Antibody Fv design against a cubilin CUB domain

The target was a CUB domain of human cubilin, an endocytic receptor involved in vitamin B12 uptake. The site combined a largely hydrophobic patch of β-strands with the loops beside it.

Target sequence: CGGIFQAPSGEIHSPNYPSPYRSNTDCSWVIRVDRNHRVLLNFTDFDLEPQDSCIMAYDGLSSTMSRLARTCGREQLANPIVSSGNSLFLRFQSGPSRQNRGFRAQFRQA

Starting Fv: VH: QVQLVQSGAEVKKPGASVKVSCKAFGYTFTDYPIHWVRQAPGQGLEWVGWINPKSGKTNYAQKFQGRVTMTRDTSISTAYMELSRLRSDDTAVYYCARDTRGSYGFAIWGQGTMVTVSS VL: DIQMTQSPSSVSASVGDRVTIACRASESIIIALNWYQQRPGKAPQLLIYAADELESGVPSRFSGSGSGTDFTLTINSLQPEDFATYYCQQTFQYPFTFGGGTKLEIK

All structures and binding outcomes here came from computation, and none was measured. H: and L: mark the binder's heavy and light chains, and target residues have no prefix. Numbering runs sequentially along each chain, without an antibody scheme.

Initially, CDR-L1 covered the strands around I4 and V30, acidic CDR-L2 residues paired with R32 and R35, and CDR-L3 and CDR-H3 met the loop from L61 to M65. Each candidate was made from the best design so far, called the parent, which carried forward unless replaced.

L:F92H rendered the binder neither more nor less potent in the prediction. Histidine still lay against F89 but lost phenylalanine's contact and backbone hydrogen bond with S62, suggesting that these were dispensable.

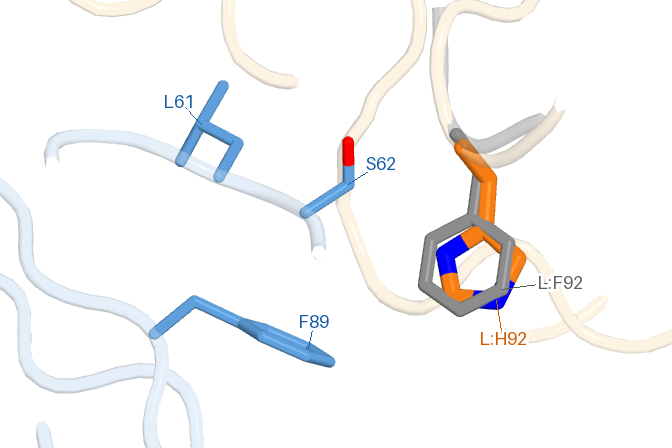
L:F92H near L61, S62 and F89, with the old side chain gray, the new one orange and target residues blue. In every panel, a dashed line is a polar contact in that particular model; the text goes by what most predictions agree on, which may be fewer bonds.

The H:Y104N + L:I30A + L:A50E candidate seemed, as modelled, to bind less strongly than the parent. L:E50 added a salt bridge to R32, and L:A30 still reached I4 and V30. However, H:N104 met M65 in place of L61 and S87, and the loss of hydrophobic bulk may have outweighed the new charge pair.

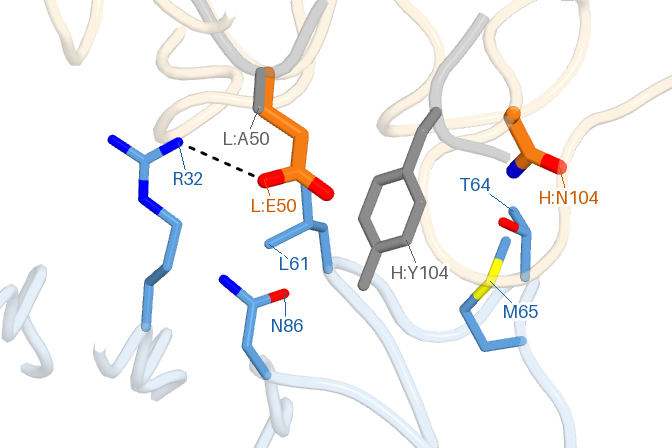
H:Y104N and L:A50E near R32, L61 and M65, with the old binder laid onto the new pose.

The predicted effect of H:R101S + L:I31D + L:A32V was a large drop in binding. The complex could not be modelled reliably. L:I31 had rested against V30, R32 and L61, a partly greasy setting that might disfavor aspartate, but that edit was not tested alone.

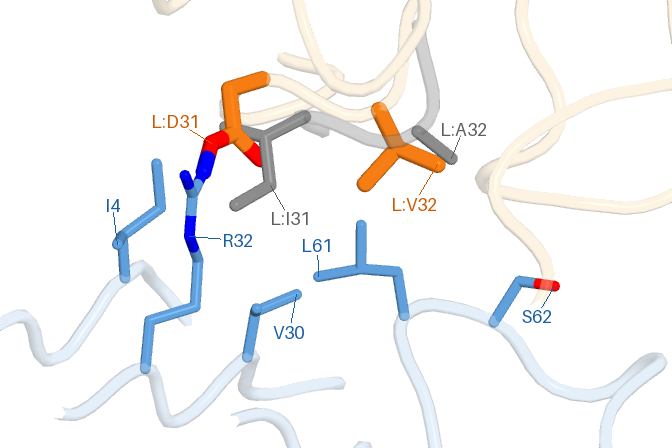
L:I31D and L:A32V with V30, R32 and L61.

With L:Y94T present, the binder's predicted hold tightened slightly, and this candidate became the parent. Tyrosine had leaned on T64 and hydrogen-bonded to its backbone, whereas threonine only grazed it. New hydrogen bonds joined the backbones of H:G102 and L61 and linked L:E53 to N86, so the smaller residue perhaps let the Fv settle differently.

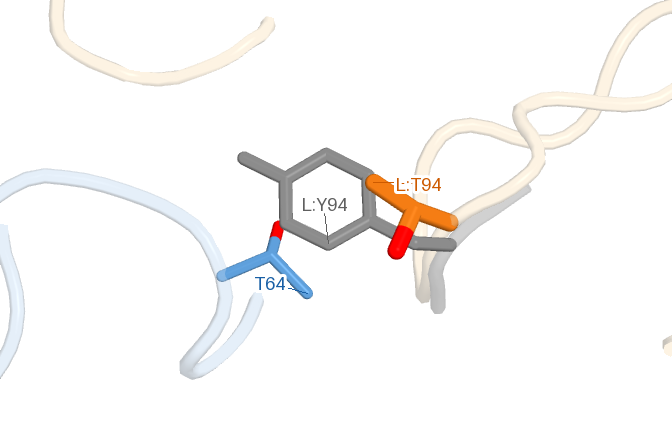
L:Y94T beside T64.

L:I30L + L:I31L + L:F92H left predicted potency about the same. L:L30 traded F89 for G3 and S28, L:L31 moved from V30 and L61 to I4 and R32, and L:H92 again let go of S62. The leucines apparently redistributed the coverage of the strands.

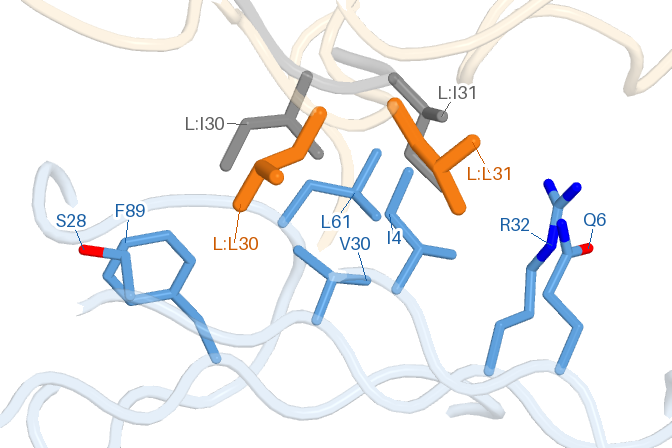
L:I30L and L:I31L near I4, S28, V30 and R32.

The L:T94W candidate appeared to bind less strongly than the parent in the prediction. Tryptophan restored close contact with T64, but the hydrogen bonds to L61 and N86 that came with threonine disappeared. A large ring here plausibly disturbed the fit elsewhere.

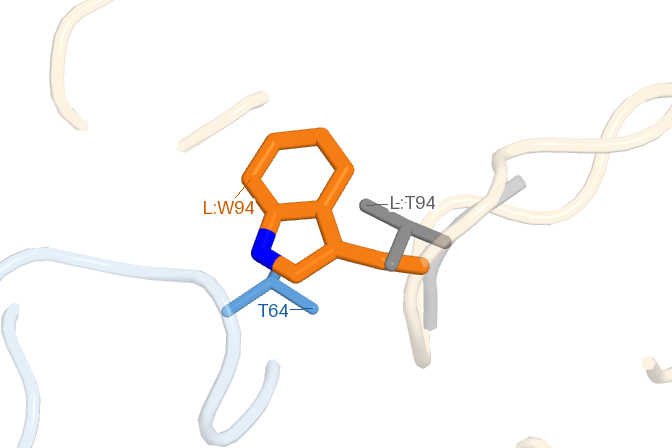
L:T94W beside T64.

For H:G105A, computed engagement fell far below the parent's. Neither residue made lasting contact with the target, but neighboring H:Y104 shifted from G60 and L61 to T64 and M65. Glycine permits backbone shapes that alanine resists, and one may have been needed to seat the tyrosine.

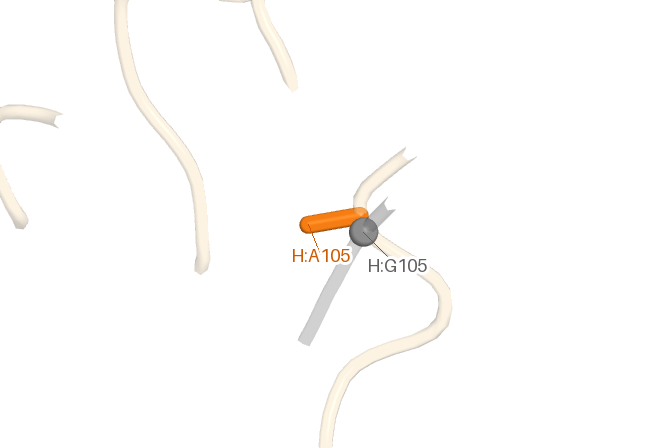
H:G105A, with no target residue close enough to draw.

Once H:Y104R was introduced, the modelled hold loosened. Tyrosine had nestled among G60, L61, G85 and S87, hydrogen-bonding to the S87 backbone. Arginine instead bonded to the T64 backbone and lay along M65, apparently a poor exchange in this parent.

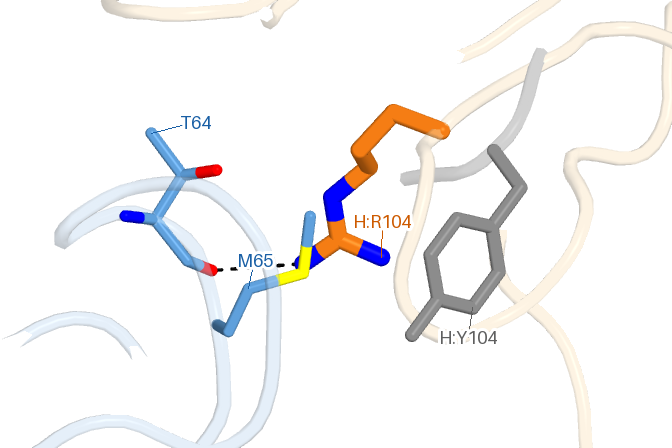
H:Y104R near T64 and M65, with the old binder laid onto the new pose.

H:Y104S + L:E53H + L:F92T made the binder far less potent by prediction, and no dependable binding arrangement emerged. The edits removed the rings facing L61 and F89 along with a charge partner of R32, possibly too much support to lose together.

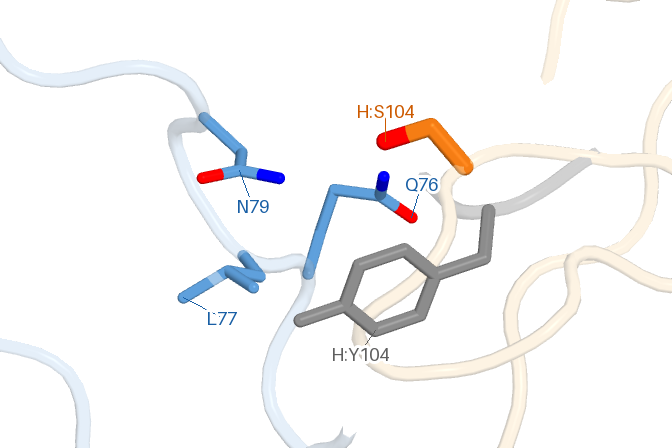
H:Y104S with Q76, L77 and N79, the old binder overlaid on the new pose.

The H:Y104R + L:I31L candidate seemed, by computation, to bind about as strongly as the parent. Arginine again moved to T64 and M65, while leucine exchanged V30 and L61 for I4. Since arginine alone had fared worse, leucine appeared to compensate, although the contacts did not show how.

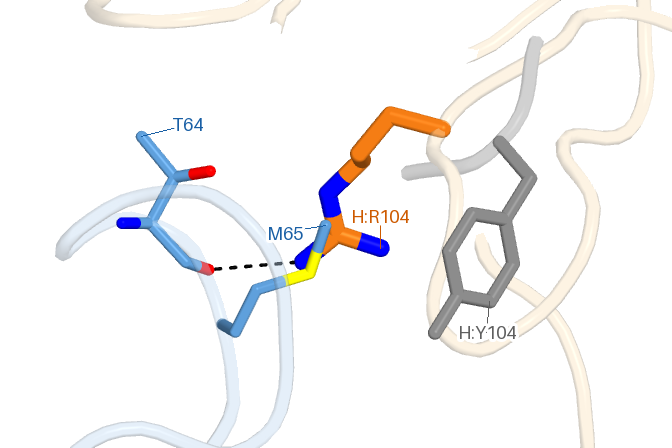
H:Y104R beside T64 and M65, with the old binder overlaid on the new pose.

The effect of H:G102Y + H:S103V + L:I31L was reduced predicted engagement. H:Y102 reached D59, S84 and G85 but lost the backbone bond to L61, H:V103 only brushed M65, and L:L31 swapped V30 for I4. H:Y104 was drawn away from L61 and its S87 hydrogen bond, which may explain the decline.

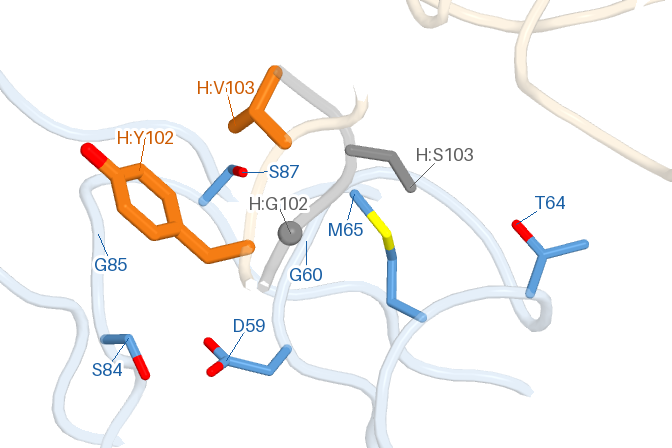
H:G102Y and H:S103V near D59, M65, S84 and G85.

With H:G102W + H:Y104S + L:F92S in place, the predicted hold stayed about level. Both serines gave up aromatic packing, though L:S92 kept the backbone bond to S62. Tryptophan spread over D59, S84 and G85, perhaps offsetting those losses.

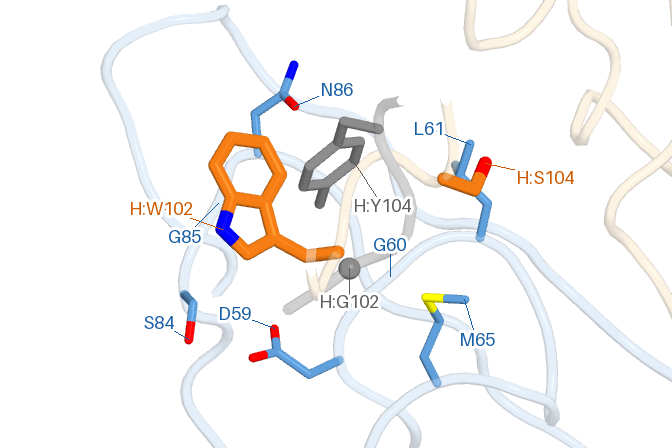
H:G102W and H:Y104S near D59, L61, S84 and G85.

L:I30M + L:Q93K + L:F96L rendered the binder more potent in the prediction, giving a new parent. Flexible methionine kept I4 and V30 and traded F89 for G3, S28 and W29. L:K93 stayed peripheral, and L:L96 withdrew from T64 and M65 as H:P33 and H:W50 closed on M65. Broader strand coverage was a plausible cause, but no edit was isolated.

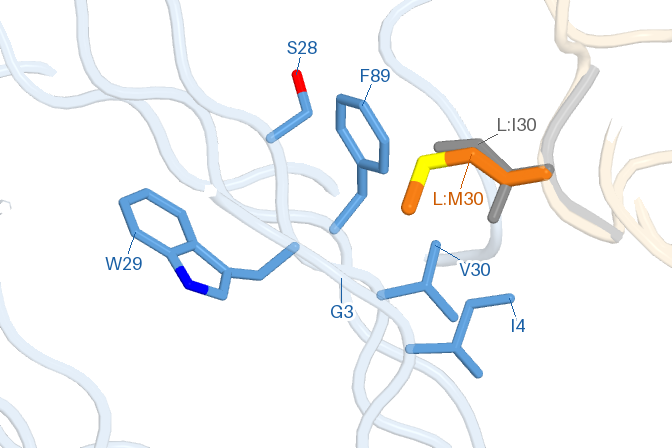
L:I30M among G3, I4, S28, W29, V30 and F89.

Tried on this parent, H:Y104R + L:I31L seemed to give slightly stronger predicted binding and was carried forward. Arginine again left the tyrosine's site for T64 and M65. Leucine gave up L61 but now held V30 and R32 as well as I4, suggesting that the pair's value depended on its neighbors.

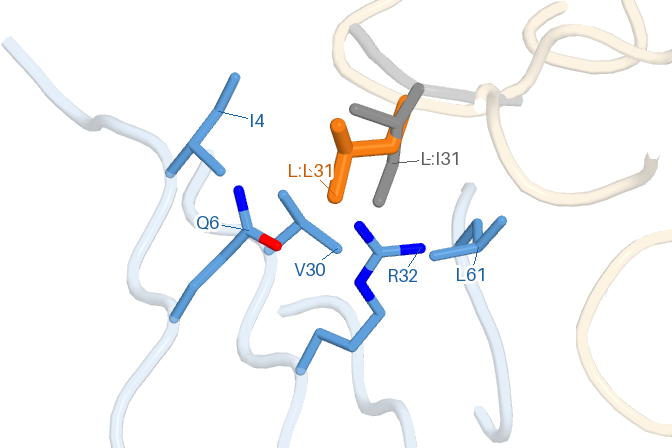
L:I31L near I4, V30, R32 and L61.

For H:P33Y + H:G105A + L:T94L, computed engagement improved, and the candidate became the parent. Leucine sat against T64, which threonine had only skimmed, and H:R104 also settled onto T64. Neither edited heavy-chain position steadily touched the target, and credit could not be divided. Alanine was perhaps tolerated now because the loop no longer had to seat H:Y104.

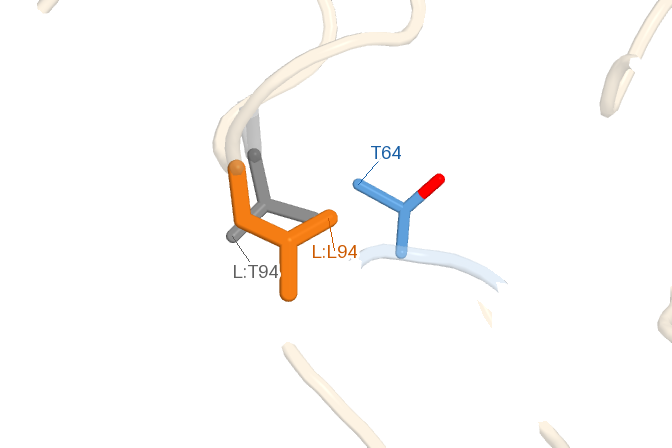
L:T94L beside T64.

Given H:G102Y + H:S103T, the binder's hold was predicted to remain about the same. Tyrosine exchanged glycine's backbone bond to L61 for contact with D59 and S84, while threonine drew closer to L61 than serine had. The trade looked roughly even.

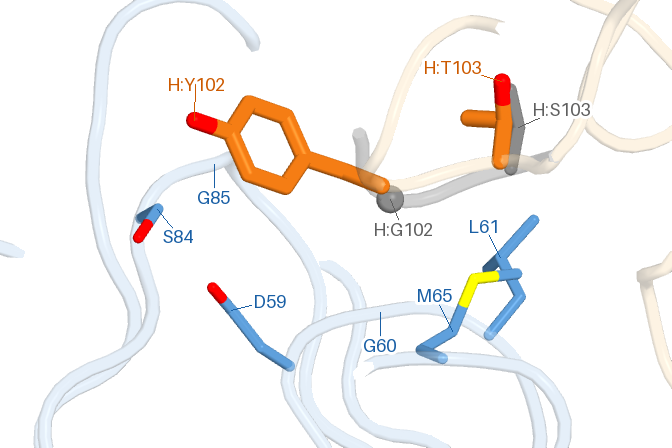
H:G102Y and H:S103T near D59, L61 and S84.

H:G102Y + H:F106L + L:E53V made little difference to predicted potency. Tyrosine met S84 and G85 in place of L61, and H:L106 stayed off the interface. Valine forfeited the salt bridges to R32 and R35, so these were presumably either dispensable or compensated.

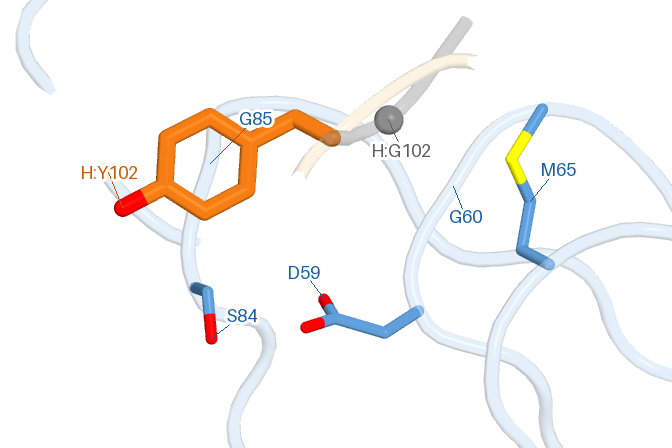
H:G102Y near D59, S84 and G85.

The H:R101Y + L:A32N candidate appeared, as modelled, to bind about as well as the parent. H:Y101 remained at the fringe, like the arginine before it. Asparagine reached L61 more fully than alanine and hydrogen-bonded to its backbone, but L:F92 slipped off S62.

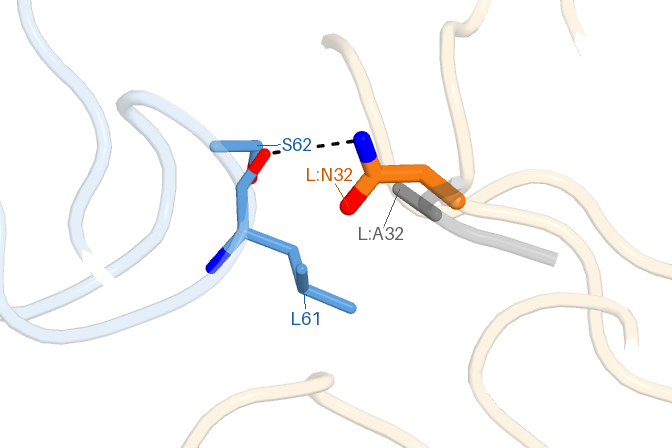
L:A32N beside L61 and S62.

The effect of H:W50Q + L:A50D + L:L94H was a slight reduction in predicted engagement. Glutamine lost tryptophan's contact with T64, while L:H94 kept leucine's. L:D50 retained the backbone bond to R32 and touched L61 without forming a salt bridge, and H:G102 lost its bond to L61. More polar surroundings may have suited this loop less well.

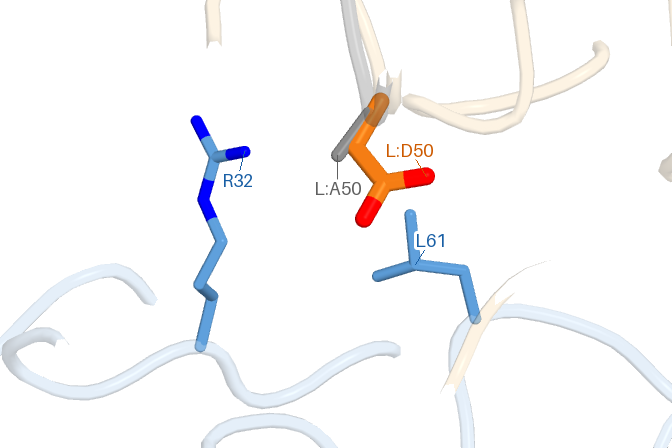
L:A50D beside R32 and L61.

The best design overall was the parent produced by H:P33Y + H:G105A + L:T94L. Relative to the start it carried H:P33Y + H:Y104R + H:G105A + L:I30M + L:I31L + L:Q93K + L:Y94L + L:F96L. It was predicted to bind far better than the start, with a confidently modelled interface.

Final Fv: VH: QVQLVQSGAEVKKPGASVKVSCKAFGYTFTDYYIHWVRQAPGQGLEWVGWINPKSGKTNYAQKFQGRVTMTRDTSISTAYMELSRLRSDDTAVYYCARDTRGSRAFAIWGQGTMVTVSS VL: DIQMTQSPSSVSASVGDRVTIACRASESIMLALNWYQQRPGKAPQLLIYAADELESGVPSRFSGSGSGTDFTLTINSLQPEDFATYYCQQTFKLPLTFGGGTKLEIK

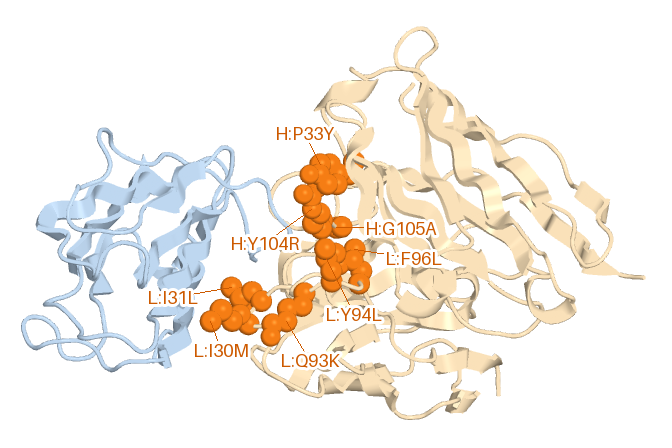
The whole final complex, with the target pale blue, the binder pale orange and side chains that differ from the start as orange spheres.

Overall, the predictions favored aliphatic side chains over the strands, with L:M30 and L:L31 covering I4, V30 and their neighbors. Acidic L:D52 faced R32 and L:E53 faced both R32 and R35, although L:E53 was replaceable in one combination. L:T91 held S62 and T64 through backbone hydrogen bonds, and L:F92 covered F89 but tolerated histidine.

Around T64, the predictions favored aromatic H:W50 and a modestly sized side chain such as L:T94 or L:L94. CDR-H3 worked either with H:Y104 against L61 and S87, supported by H:G105, or with H:R104 along T64 and M65, accompanied by L:L31. H:G102 supplied a backbone bond to L61, and candidates with aromatics there reached new surface without a net gain.

The changes to avoid, by these predictions, were a large ring in place of L:L94, H:G105A while H:Y104 remained, and H:Y104R without supporting edits. Less certainly, because they came in combinations, the predictions also disfavored aspartate in place of L:L31 and stripping aromatic and charged contacts at the same time.